Biochemist: A tyrosine on a loop, with acidic neighbours, marks this site on the sugar lactone lactonase YvrE from Bacteroidota. Our helical minibinder has 90 residues.

The target sequence is: MKATPIFDIKPVHGEGPLWCPIQKTFYCVDLIKGSYFKVDWMTGTSQEFNVGQELGVIGLCENGKTVVGVRDGFGFYDETTNRLELVADSPELDVPERRMNDGAIDPKGRFFAGTMEYDGTNDTGNLYRLDADHSVHHLESDIFITNGMGWSPDGKTYYMIDTNRNVLYGYDYDIETGNISNRRNHIKWPKNEFPDGMTVDSEGGFWVAIWDGYKVSHFSAEGQWIEDIAVPVRHVTSCCFGGEDLKTLLITTSRINLSEKEQKENPLAGRCFVVETDTVGQVEPRFKG

The starting binder is: MSNETRTEALIILYGVMDDFRKLKMDPGVKDEHKPRVHEIAKALHRQLKDLNKEAKANPEMPDAEVMRRVHKIVDKEVAKFRKVYAESRQ

Backbone model:
């Protein structure tokens, strides 16, 4: 399969794709610019909201706001006032070399988000959970780059990528508490492949963006390689399912760390991409806080 | 400082950090050089954070001056990085 460009938005560092089936709206972030985009699926019309900080991830809220993981912590962005309101400081706010990276909303409406050092070269990254009461809970330590995460369709397993360990971890997940345990290696990559963002489909399979790899890789629930989706840009960052039947894979990319020559050879870098699949994704839950 | 200038500075930072990360993943680079790369990365990030604080405290500072100082900081730290890399290949 080969992905083709979609939408006219062109993030610098696209990440955090998200589908709202009710509004038929695609979202993604530009992490570096500190913006998120809303794109109407039917028209392709886009809006951009700059939250004023590096923006690692967003989620949709039951209250109609957008929950965000930014460098300084967790907050809400109110599109009607164009204001970011932080509701919890990052536990790592006082460590200047650290930032928020990827995250997702769990089956019970809790917001998971992880940290990393800017260079990704130390295993000092952590995973946190923001609960509905806005309390912050520490879930995991000693990660180089906290990246793509998701849950099995039966709600019993949590998955998280550490890009610099080249692994997708599996964890036992307690849906009632939001706690994780019993970490194991579920998928391993060679050291020259950098798994980034990912999504778990309705059959429990994995669709993993490969940074520096020109592809999204598809795996079975058991972690067996199925196929690669070719993306015509070097830096593939993440993906989610969308479209009216939830069978369209939507892919984000980045244009950072490309020389002027490489930018000319990758004219679509930063664009979003799409491929139609025979697989149904999962809808990300709304944050309940 | 404008959002455009802040974005440009962050693009430079993220690109350099990606290069530093790839050095530590290079099997030809011994573990003994990795702390030096980390200290360069910390120094780079601290200097850019300090510049951002100064720019916020002095909104009259031209964006061109902000970017000139960004490039000066980055060029200095990248030069240190290049030296570590050259030594690591010997």
């Amino acid at each position: 399969m080969k992905a083709t460009p979609i939408f006219d938005i062109k993030p610098v560092h696209g990440e955090g794709p998200l589908w709202c089936p009710i509004q038929k709206t695609f979202y993604c972030v530009d992490l570096i610019k500190g913006s998120y985009f809303k794109v109407d699926w039917m028209t392709g019309t886009s809006q951009e909201f700059n939250v004023g900080q590096e923006l690692g991830v967003i989620g949709l809220c039951e209250n109609g706001k957008t929950v965000v993981g930014v460098r300084d912590g967790f907050g809400f962005y109110d599109e009607t006032t164009n204001r970011l309101e932080l509701v919890a400081d990052s536990p790592e706010l006082d460590v200047p070399e650290r930032r928020m990276n990827d995250g997702a909303i769990d089956p019970k409406g809790r917001f998971f988000a992880g940290t990393m050092e800017y260079d990704g070269t130390n295993d000092t990254g952590n995973l946190y959970r923001l609960d509905a009461d806005h309390s912050v809970h520490h879930l995991e330590s000693d990660i180089f780059i906290t990246n793509g995460m998701g849950w099995s369709p039966d709600g019993k397993t949590y998955y998280m990528i550490d890009t610099n360990r080249n692994v997708l971890y599996g964890y036992d997940y307690d849906i009632e508490t939001g706690n994780i345990s019993n970490r194991r290696n579920h998928i391993k990559w060679p050291k020259n492949e950098f798994p980034d963002g990912m999504t778990v489909d309705s059959e429990g399979g994995f669709w993993v963006a490969i940074w520096d790899g020109y592809k999204v890789s598809h795996f079975s629930a058991e972690g067996q390689w199925i196929e690669d989706i070719a993306v015509p840009v070097r830096h593939v960052t993440s993906c989610c399912f969308g479209g009216e039947d939830l069978k369209t894979l939507l892919i984000t990319t980045s244009r950072i760390n490309l020389s002027e020559k490489e930018q000319k050879e990758n004219p679509l870098a930063g664009r979003c991409f799409v491929v139609e699949t025979d697989t149904v994704g999962q809808v990300e839950p709304r944050f309940k806080g | 400082m404008s959002n455009e200038t802040r974005t440009e500075a962050l693009i430079i930072l993220y690109g350099v950090m990606d290069d530093f990360r790839k050095l530590k993943m290079d099997p030809g680079v011994k573990d003994e050089h990795k702390p030096r790369v980390h200290e360069i990365a910390k120094a780079l990030h601290r200097q850019l954070k300090d510049l951002n604080k100064e720019a916020k405290a002095n909104p009259e500072m031209p964006d061109a001056e902000v970017m000139r100082r960004v490039h000066k900081i980055v060029d200095k730290e990248v030069a240190k990085f290049r030296k570590v890399y050259a030594e690591s290949r010997q």

Structural biologist: That is the target's Tyr118. Every structure and every gain, loss or tie here is a computational estimate, not a measurement.

Biochemist: The first trial is Lys42 to His, in binder helix 2, where the lysine rests against target Glu97. Would you expect it to loosen the hold?

Structural biologist: No, the predicted hold is about the same. The histidine hydrogen-bonds to target Glu117 instead, apparently an even trade. The starting design remains the running best.

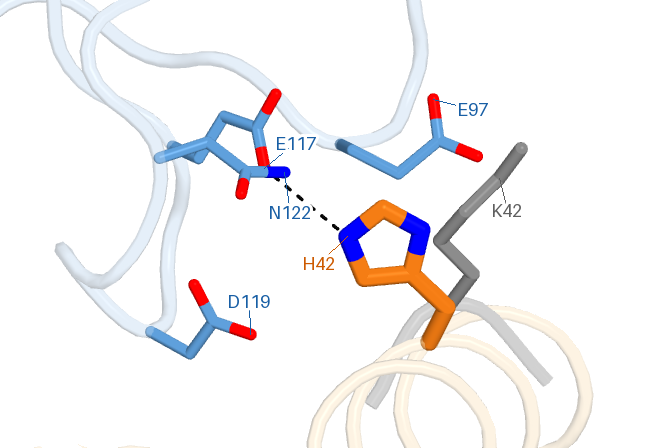
Lys42 to His near target Glu97 and Glu117, with the old side chain gray, the new one orange and target residues blue. Dashes in these pictures mark polar contacts in a single prediction; some don't hold up in repeat predictions, and the text doesn't count them.

Biochemist: In helix 1, Leu10 lies against target Ile32 and Glu54, while Asp18 touches target Trp211 and hydrogen-bonds to Asn257. Suppose we had Leu10 to Lys and Asp18 to His. Would the binder be poorer?

Structural biologist: Yes, it is predicted to be poorer. Both keep their neighbours, but His18 lacks the hydrogen bond, and binder Leu13 loses target Tyr118. A charge beside the greasy Ile32 may also cost something.

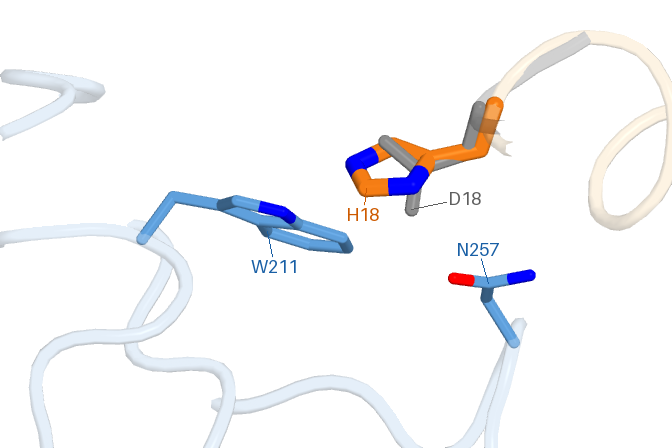
Asp18 to His with target Trp211 and Asn257.

Biochemist: Leu13, also in helix 1, leans on target Tyr118. If I dropped Leu13 to Ile from the panel, would I miss a better binder?

Structural biologist: No, predicted binding declines. Isoleucine makes no steady target contact. It branches closer to the backbone, which probably denies it leucine's reach to the ring.

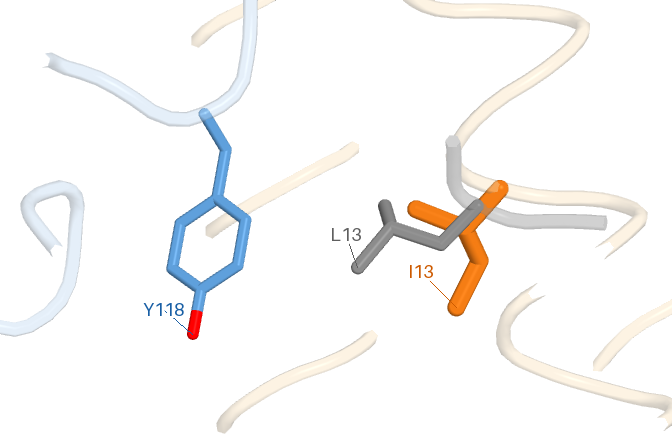
Leu13 to Ile with target Tyr118.

Biochemist: Arg6 only grazes the target around Lys33 and Gly52, and Met17 lies against target Tyr118 and Asp119. Does the binder do better with Arg6 to Phe and Met17 to Lys?

Structural biologist: No, the prediction is far worse. The variant has no reliable placement on the target, so there are no new contacts to interpret, and either mutation could be responsible.

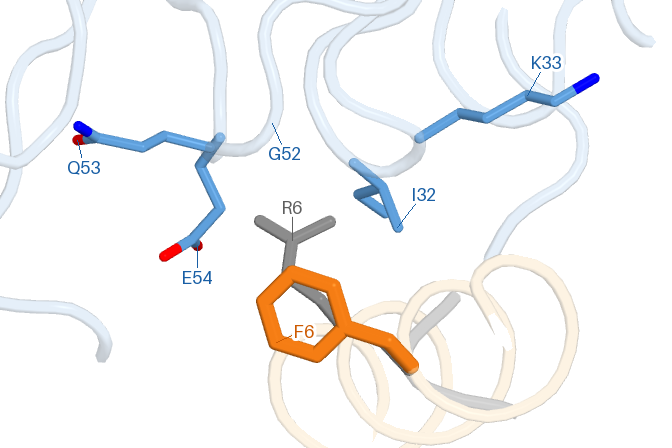
Arg6 to Phe, laid onto the earlier design's pose, with target Ile32, Lys33, Gly52, Gln53 and Glu54.

Biochemist: Lys24 hydrogen-bonds to target Thr121 and Asn122. His45, in helix 2, hydrogen-bonds to the target's Pro96 backbone and touches Glu97 and Tyr118. Describe how Lys24 to Leu with His45 to Leu compares with the running best.

Structural biologist: It is predicted to bind more tightly and becomes the running best. Leu24 sits against Thr121, and Leu45 against Glu97 and Tyr118. Those hydrogen bonds are gone, so nonpolar contact may be worth more here than polar bonds that compete with water. Neither leucine can claim the credit alone.

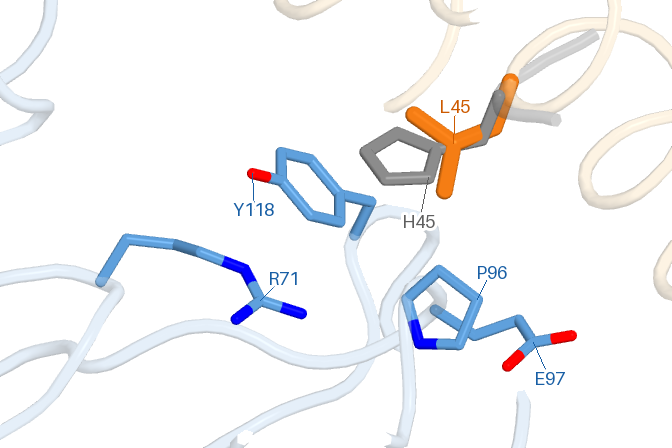
His45 to Leu with target Arg71, Pro96, Glu97 and Tyr118.

Biochemist: Ile11 touches target Val12. Tyr14 nestles among target Leu31, Ile32 and Tyr118, hydrogen-bonding to Glu54 and Arg99. Would you expect Ile11 to Val with Tyr14 to Glu to loosen the hold?

Structural biologist: Yes, the modelled hold loosens greatly. Val11 only skims Val12 and Ile32. Glu14 forms a salt bridge with Arg99, but puts its negative charge near Glu54, and losing the ring probably leaves the pocket underfilled.

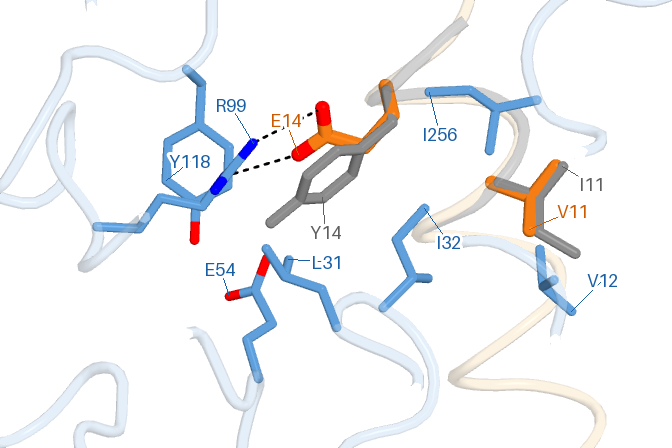
Tyr14 to Glu and Ile11 to Val with target Val12, Ile32, Glu54, Arg99 and Tyr118.

Biochemist: Suppose those same residues change another way, Ile11 to Tyr and Tyr14 to Trp. Would that make a poorer binder?

Structural biologist: Yes, a poorer one in the prediction. Tyr11 still touches target Val12. Trp14 reaches target His13 and Ile256 and hydrogen-bonds to Glu54, but no longer to Arg99. Tyrosine's hydroxyl can both donate and accept, whereas tryptophan's ring nitrogen only donates, which may matter, though position 11 could contribute too.

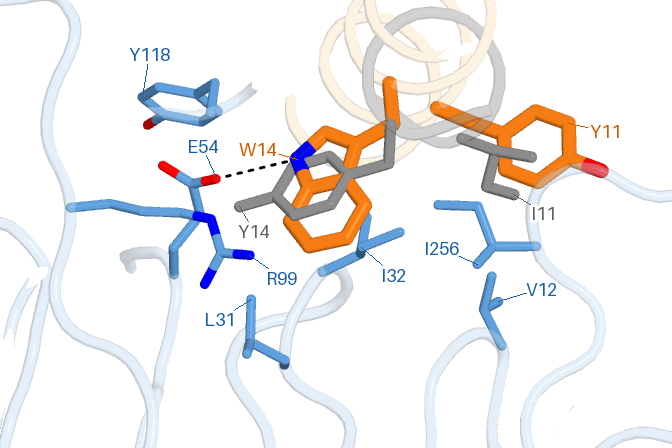
Tyr14 to Trp and Ile11 to Tyr with target Val12, Glu54, Arg99 and Ile256.

Biochemist: Arg21, in helix 1, touches target Ile145 and hydrogen-bonds to Asn164, while Val37, in helix 2, has no stable contact. I'm tempted to skip Arg21 to Ile with Val37 to Lys. Would I miss a better binder?

Structural biologist: No, computed binding falls. Ile21 settles against target Asp119 and Thr121, and Lys37 finds no partner. A long, polar side chain may suit that spot better, though the lysine could affect the binder itself.

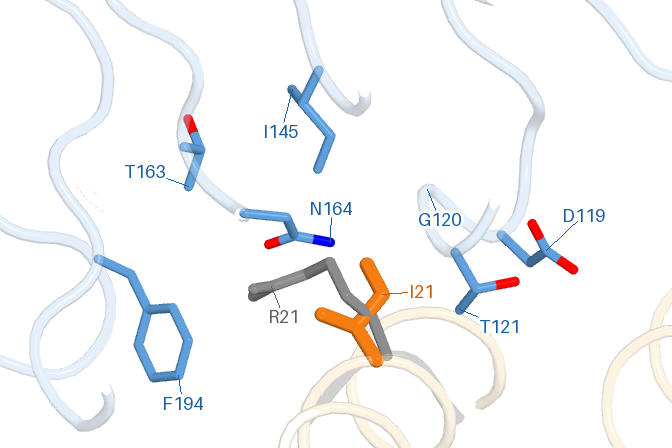
Arg21 to Ile with target Asp119, Thr121, Ile145 and Asn164.

Biochemist: Lys49, in helix 2, touches target Pro96 and sits near the positive Arg71. Phe81, in helix 3, has no steady contact. Is binding better with Lys49 to Phe and Phe81 to Tyr?

Structural biologist: Yes, it is predicted to be better, and both mutations join the running best. Phe49 lies against Arg71 and Pro96, plausibly replacing charge repulsion with a surface that suits both. Tyr81 stays off the target, but an indirect effect is possible. Elsewhere, binder Arg6 gains a hydrogen bond to target Asn50, while binder Asp18 leaves target Trp211.

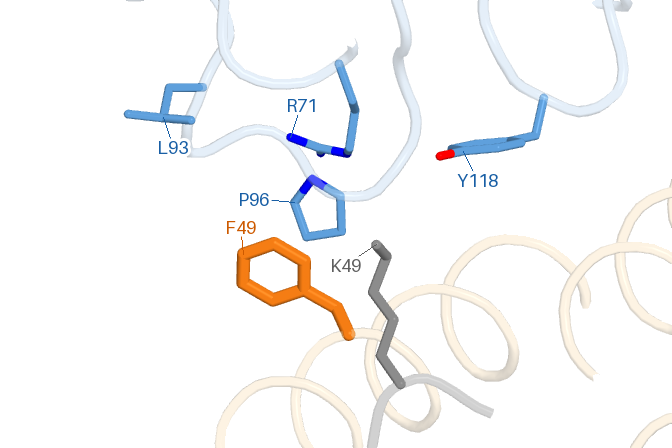
Lys49 to Phe with target Arg71, Leu93, Pro96 and Tyr118.

Biochemist: The binder's Asp50, in helix 2, has no lasting target contact. How does Asp50 to Asn compare with the running best?

Structural biologist: It is expected to bind much the same, so it is not kept. The asparagine makes no steady contact either, and the charge there seems to matter little.

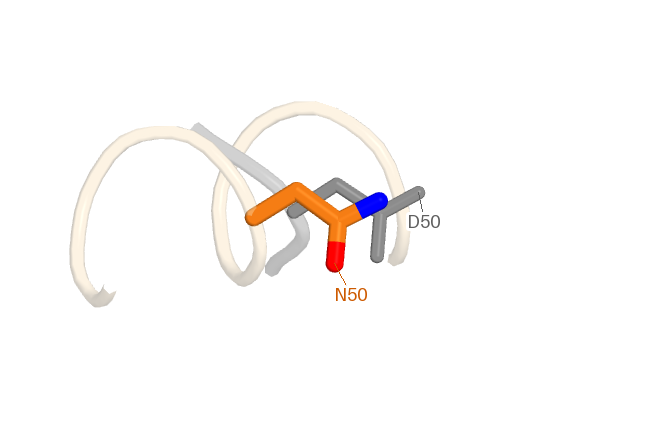
Asp50 to Asn, with no target residue close enough to draw.

Biochemist: Tyr14 still bonds to target Glu54 and Arg99, and Arg21 now rests against target Thr121. Would you expect Tyr14 to Leu with Arg21 to Asp to loosen the hold?

Structural biologist: Yes, the predicted loss is large. Leu14 keeps only target Ile32, and Asp21 brings a negative charge near target Asp119. Binder Met17 also loses target Tyr118. An emptier pocket and repulsion could both contribute.

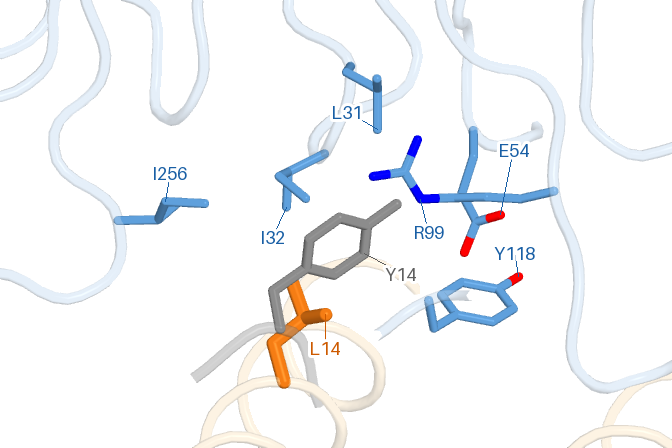
Tyr14 to Leu with target Leu31, Ile32, Glu54, Arg99 and Tyr118.

Biochemist: Leu45 touches target Glu97 and Tyr118, and Phe49 touches target Arg71 and Pro96. Suppose both revert, Leu45 to His and Phe49 to Lys. Is the binder poorer?

Structural biologist: Yes, poorer as modelled. His45 keeps the same neighbours, but Lys49 only brushes Pro96 and Tyr118, and binder Arg6 loses hydrogen bonds. Leu24 and Tyr81 are still present, so this suggests that the helix 2 pair contributes, without separating its members.

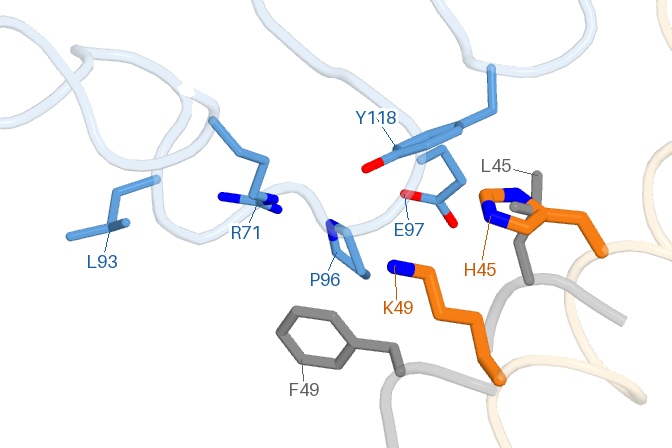
Leu45 to His and Phe49 to Lys with target Arg71, Pro96, Glu97 and Tyr118.

Biochemist: Beside that same Leu45, Arg46 touches target Pro96. Would dropping Leu45 to Gln with Arg46 to Glu mean missing a better binder?

Structural biologist: No, predicted binding is about equal, and the running best stands. Gln45 hydrogen-bonds to target Asp119, while Glu46 sits near the like-charged target Glu97. A gain and a cost may cancel. Evidently position 45 need not be nonpolar.

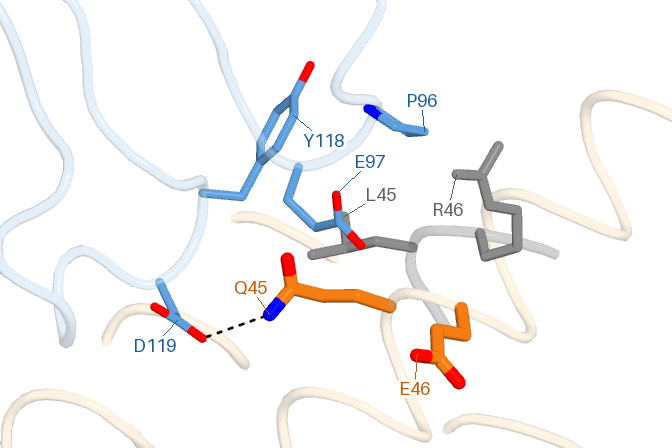
Leu45 to Gln and Arg46 to Glu with target Pro96, Glu97, Tyr118 and Asp119.

Biochemist: Back in helix 1, Ile11 touches target Val12. Does the binder do better with Ile11 to Leu?

Structural biologist: Yes, predicted binding improves, making this the running best. Leu11 lies against target Ile32 instead. The mutation comes alone and the two side chains are isomers, so shape is the likely reason. The valine and tyrosine tried earlier make no firm contact with Ile32.

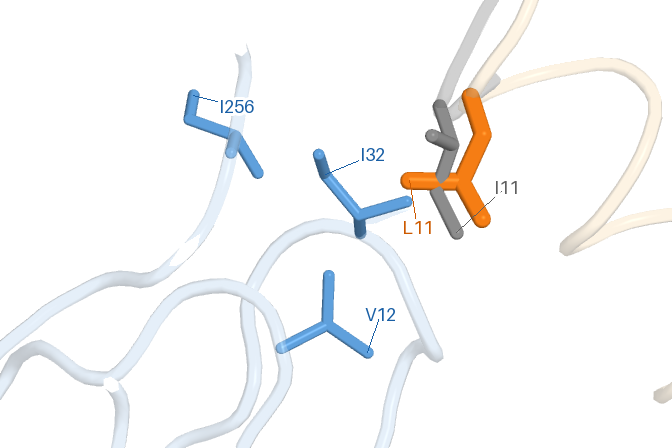
Ile11 to Leu with target Val12, Ile32 and Ile256.

Biochemist: Arg6 now hydrogen-bonds to target Asn50 and the backbones of Lys33 and Gly52. Lys56, in helix 2, just grazes target Asp72. Describe how Arg6 to Glu with Lys56 to Leu compares.

Structural biologist: It is predicted to bind far more weakly. Neither new residue holds a target contact, the binder shifts position, and its Leu11 leaves target Ile32. Glutamate cannot donate hydrogen bonds as arginine does, which may unmoor this end of helix 1, though Leu56 could share the blame.

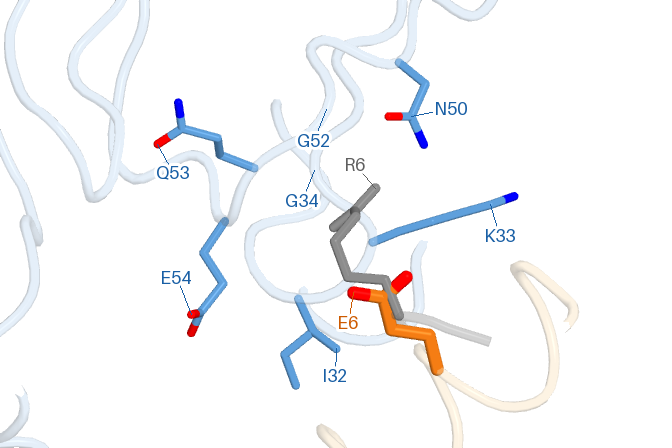
Arg6 to Glu with target Lys33, Asn50 and Gly52.

Biochemist: Ala41, in helix 2, hardly reaches target Asp119, and Asp75, in helix 3, has no steady contact. Would you expect Ala41 to Lys with Asp75 to Asn to loosen the hold?

Structural biologist: No, the computed hold is essentially unchanged, so neither is kept. Lys41 forms salt bridges with target Glu117 and Asp119 and hydrogen-bonds to Thr121, while Asn75 stays clear. Binder Leu45 loses target Tyr118, however, and the cost of stripping water from charges may offset the new bonds.

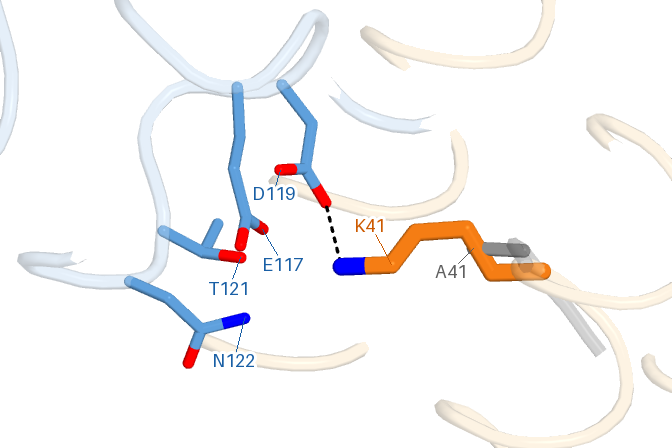
Ala41 to Lys with target Glu117, Asp119, Thr121 and Asn122.

Biochemist: Arg6 has those same hydrogen bonds, and Gly15, in helix 1, only skirts target Asn257. Suppose we had Arg6 to Ser and Gly15 to Leu. Would the binder be poorer?

Structural biologist: Yes, it is predicted to be poorer. Ser6 has no steady contact, probably being too short, and Leu15 still only skirts Asn257. That fits a role for the arginine, although it is never replaced alone.

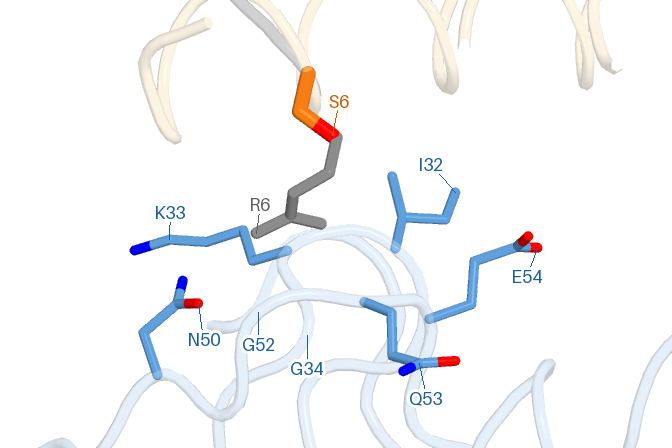
Arg6 to Ser with target Lys33, Asn50 and Gly52.

Biochemist: Which design comes out best overall?

Structural biologist: The one carrying Ile11 to Leu, Lys24 to Leu, His45 to Leu, Lys49 to Phe and Phe81 to Tyr. It is predicted to bind far better than the start, with a confidently modelled interface.

Its sequence is: MSNETRTEALLILYGVMDDFRKLLMDPGVKDEHKPRVHEIAKALLRQLFDLNKEAKANPEMPDAEVMRRVHKIVDKEVAKYRKVYAESRQ

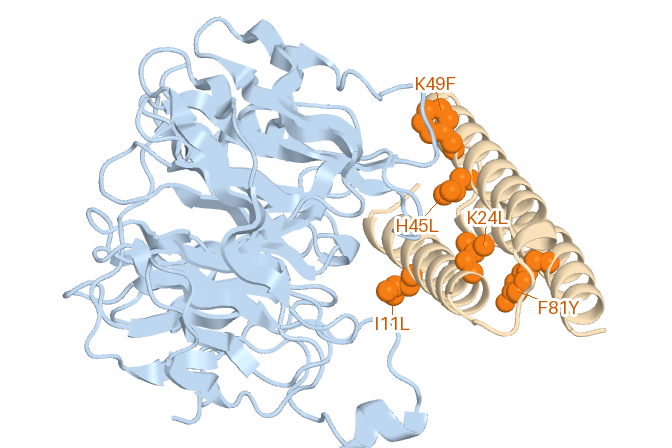
The final complex, with the target pale blue, the binder pale orange and side chains that differ from the start as orange spheres.

Biochemist: So what does this target want from a binder?

Structural biologist: Along helix 1, the predictions favor Tyr14 bonding to target Glu54 and Arg99, leucines at 10 and 11 against target Ile32, and Leu13 and Met17 against target Tyr118. They also favor Arg6 reaching the target backbone at Lys33 and Gly52, with Arg21 and Leu24 by target Thr121. On helix 2, they favor Phe49 against target Arg71 and Pro96, and leucine at 45, where glutamine also seems tolerated.

They argue against isoleucine at 11 or 13, replacing Tyr14 or Arg6, and placing like charges near the target's Glu54, Asp119 or Arg71. Extra salt bridges bring no evident predicted gain. Only the preferences at 11 and 13 rest on single mutations, so the others are less certain.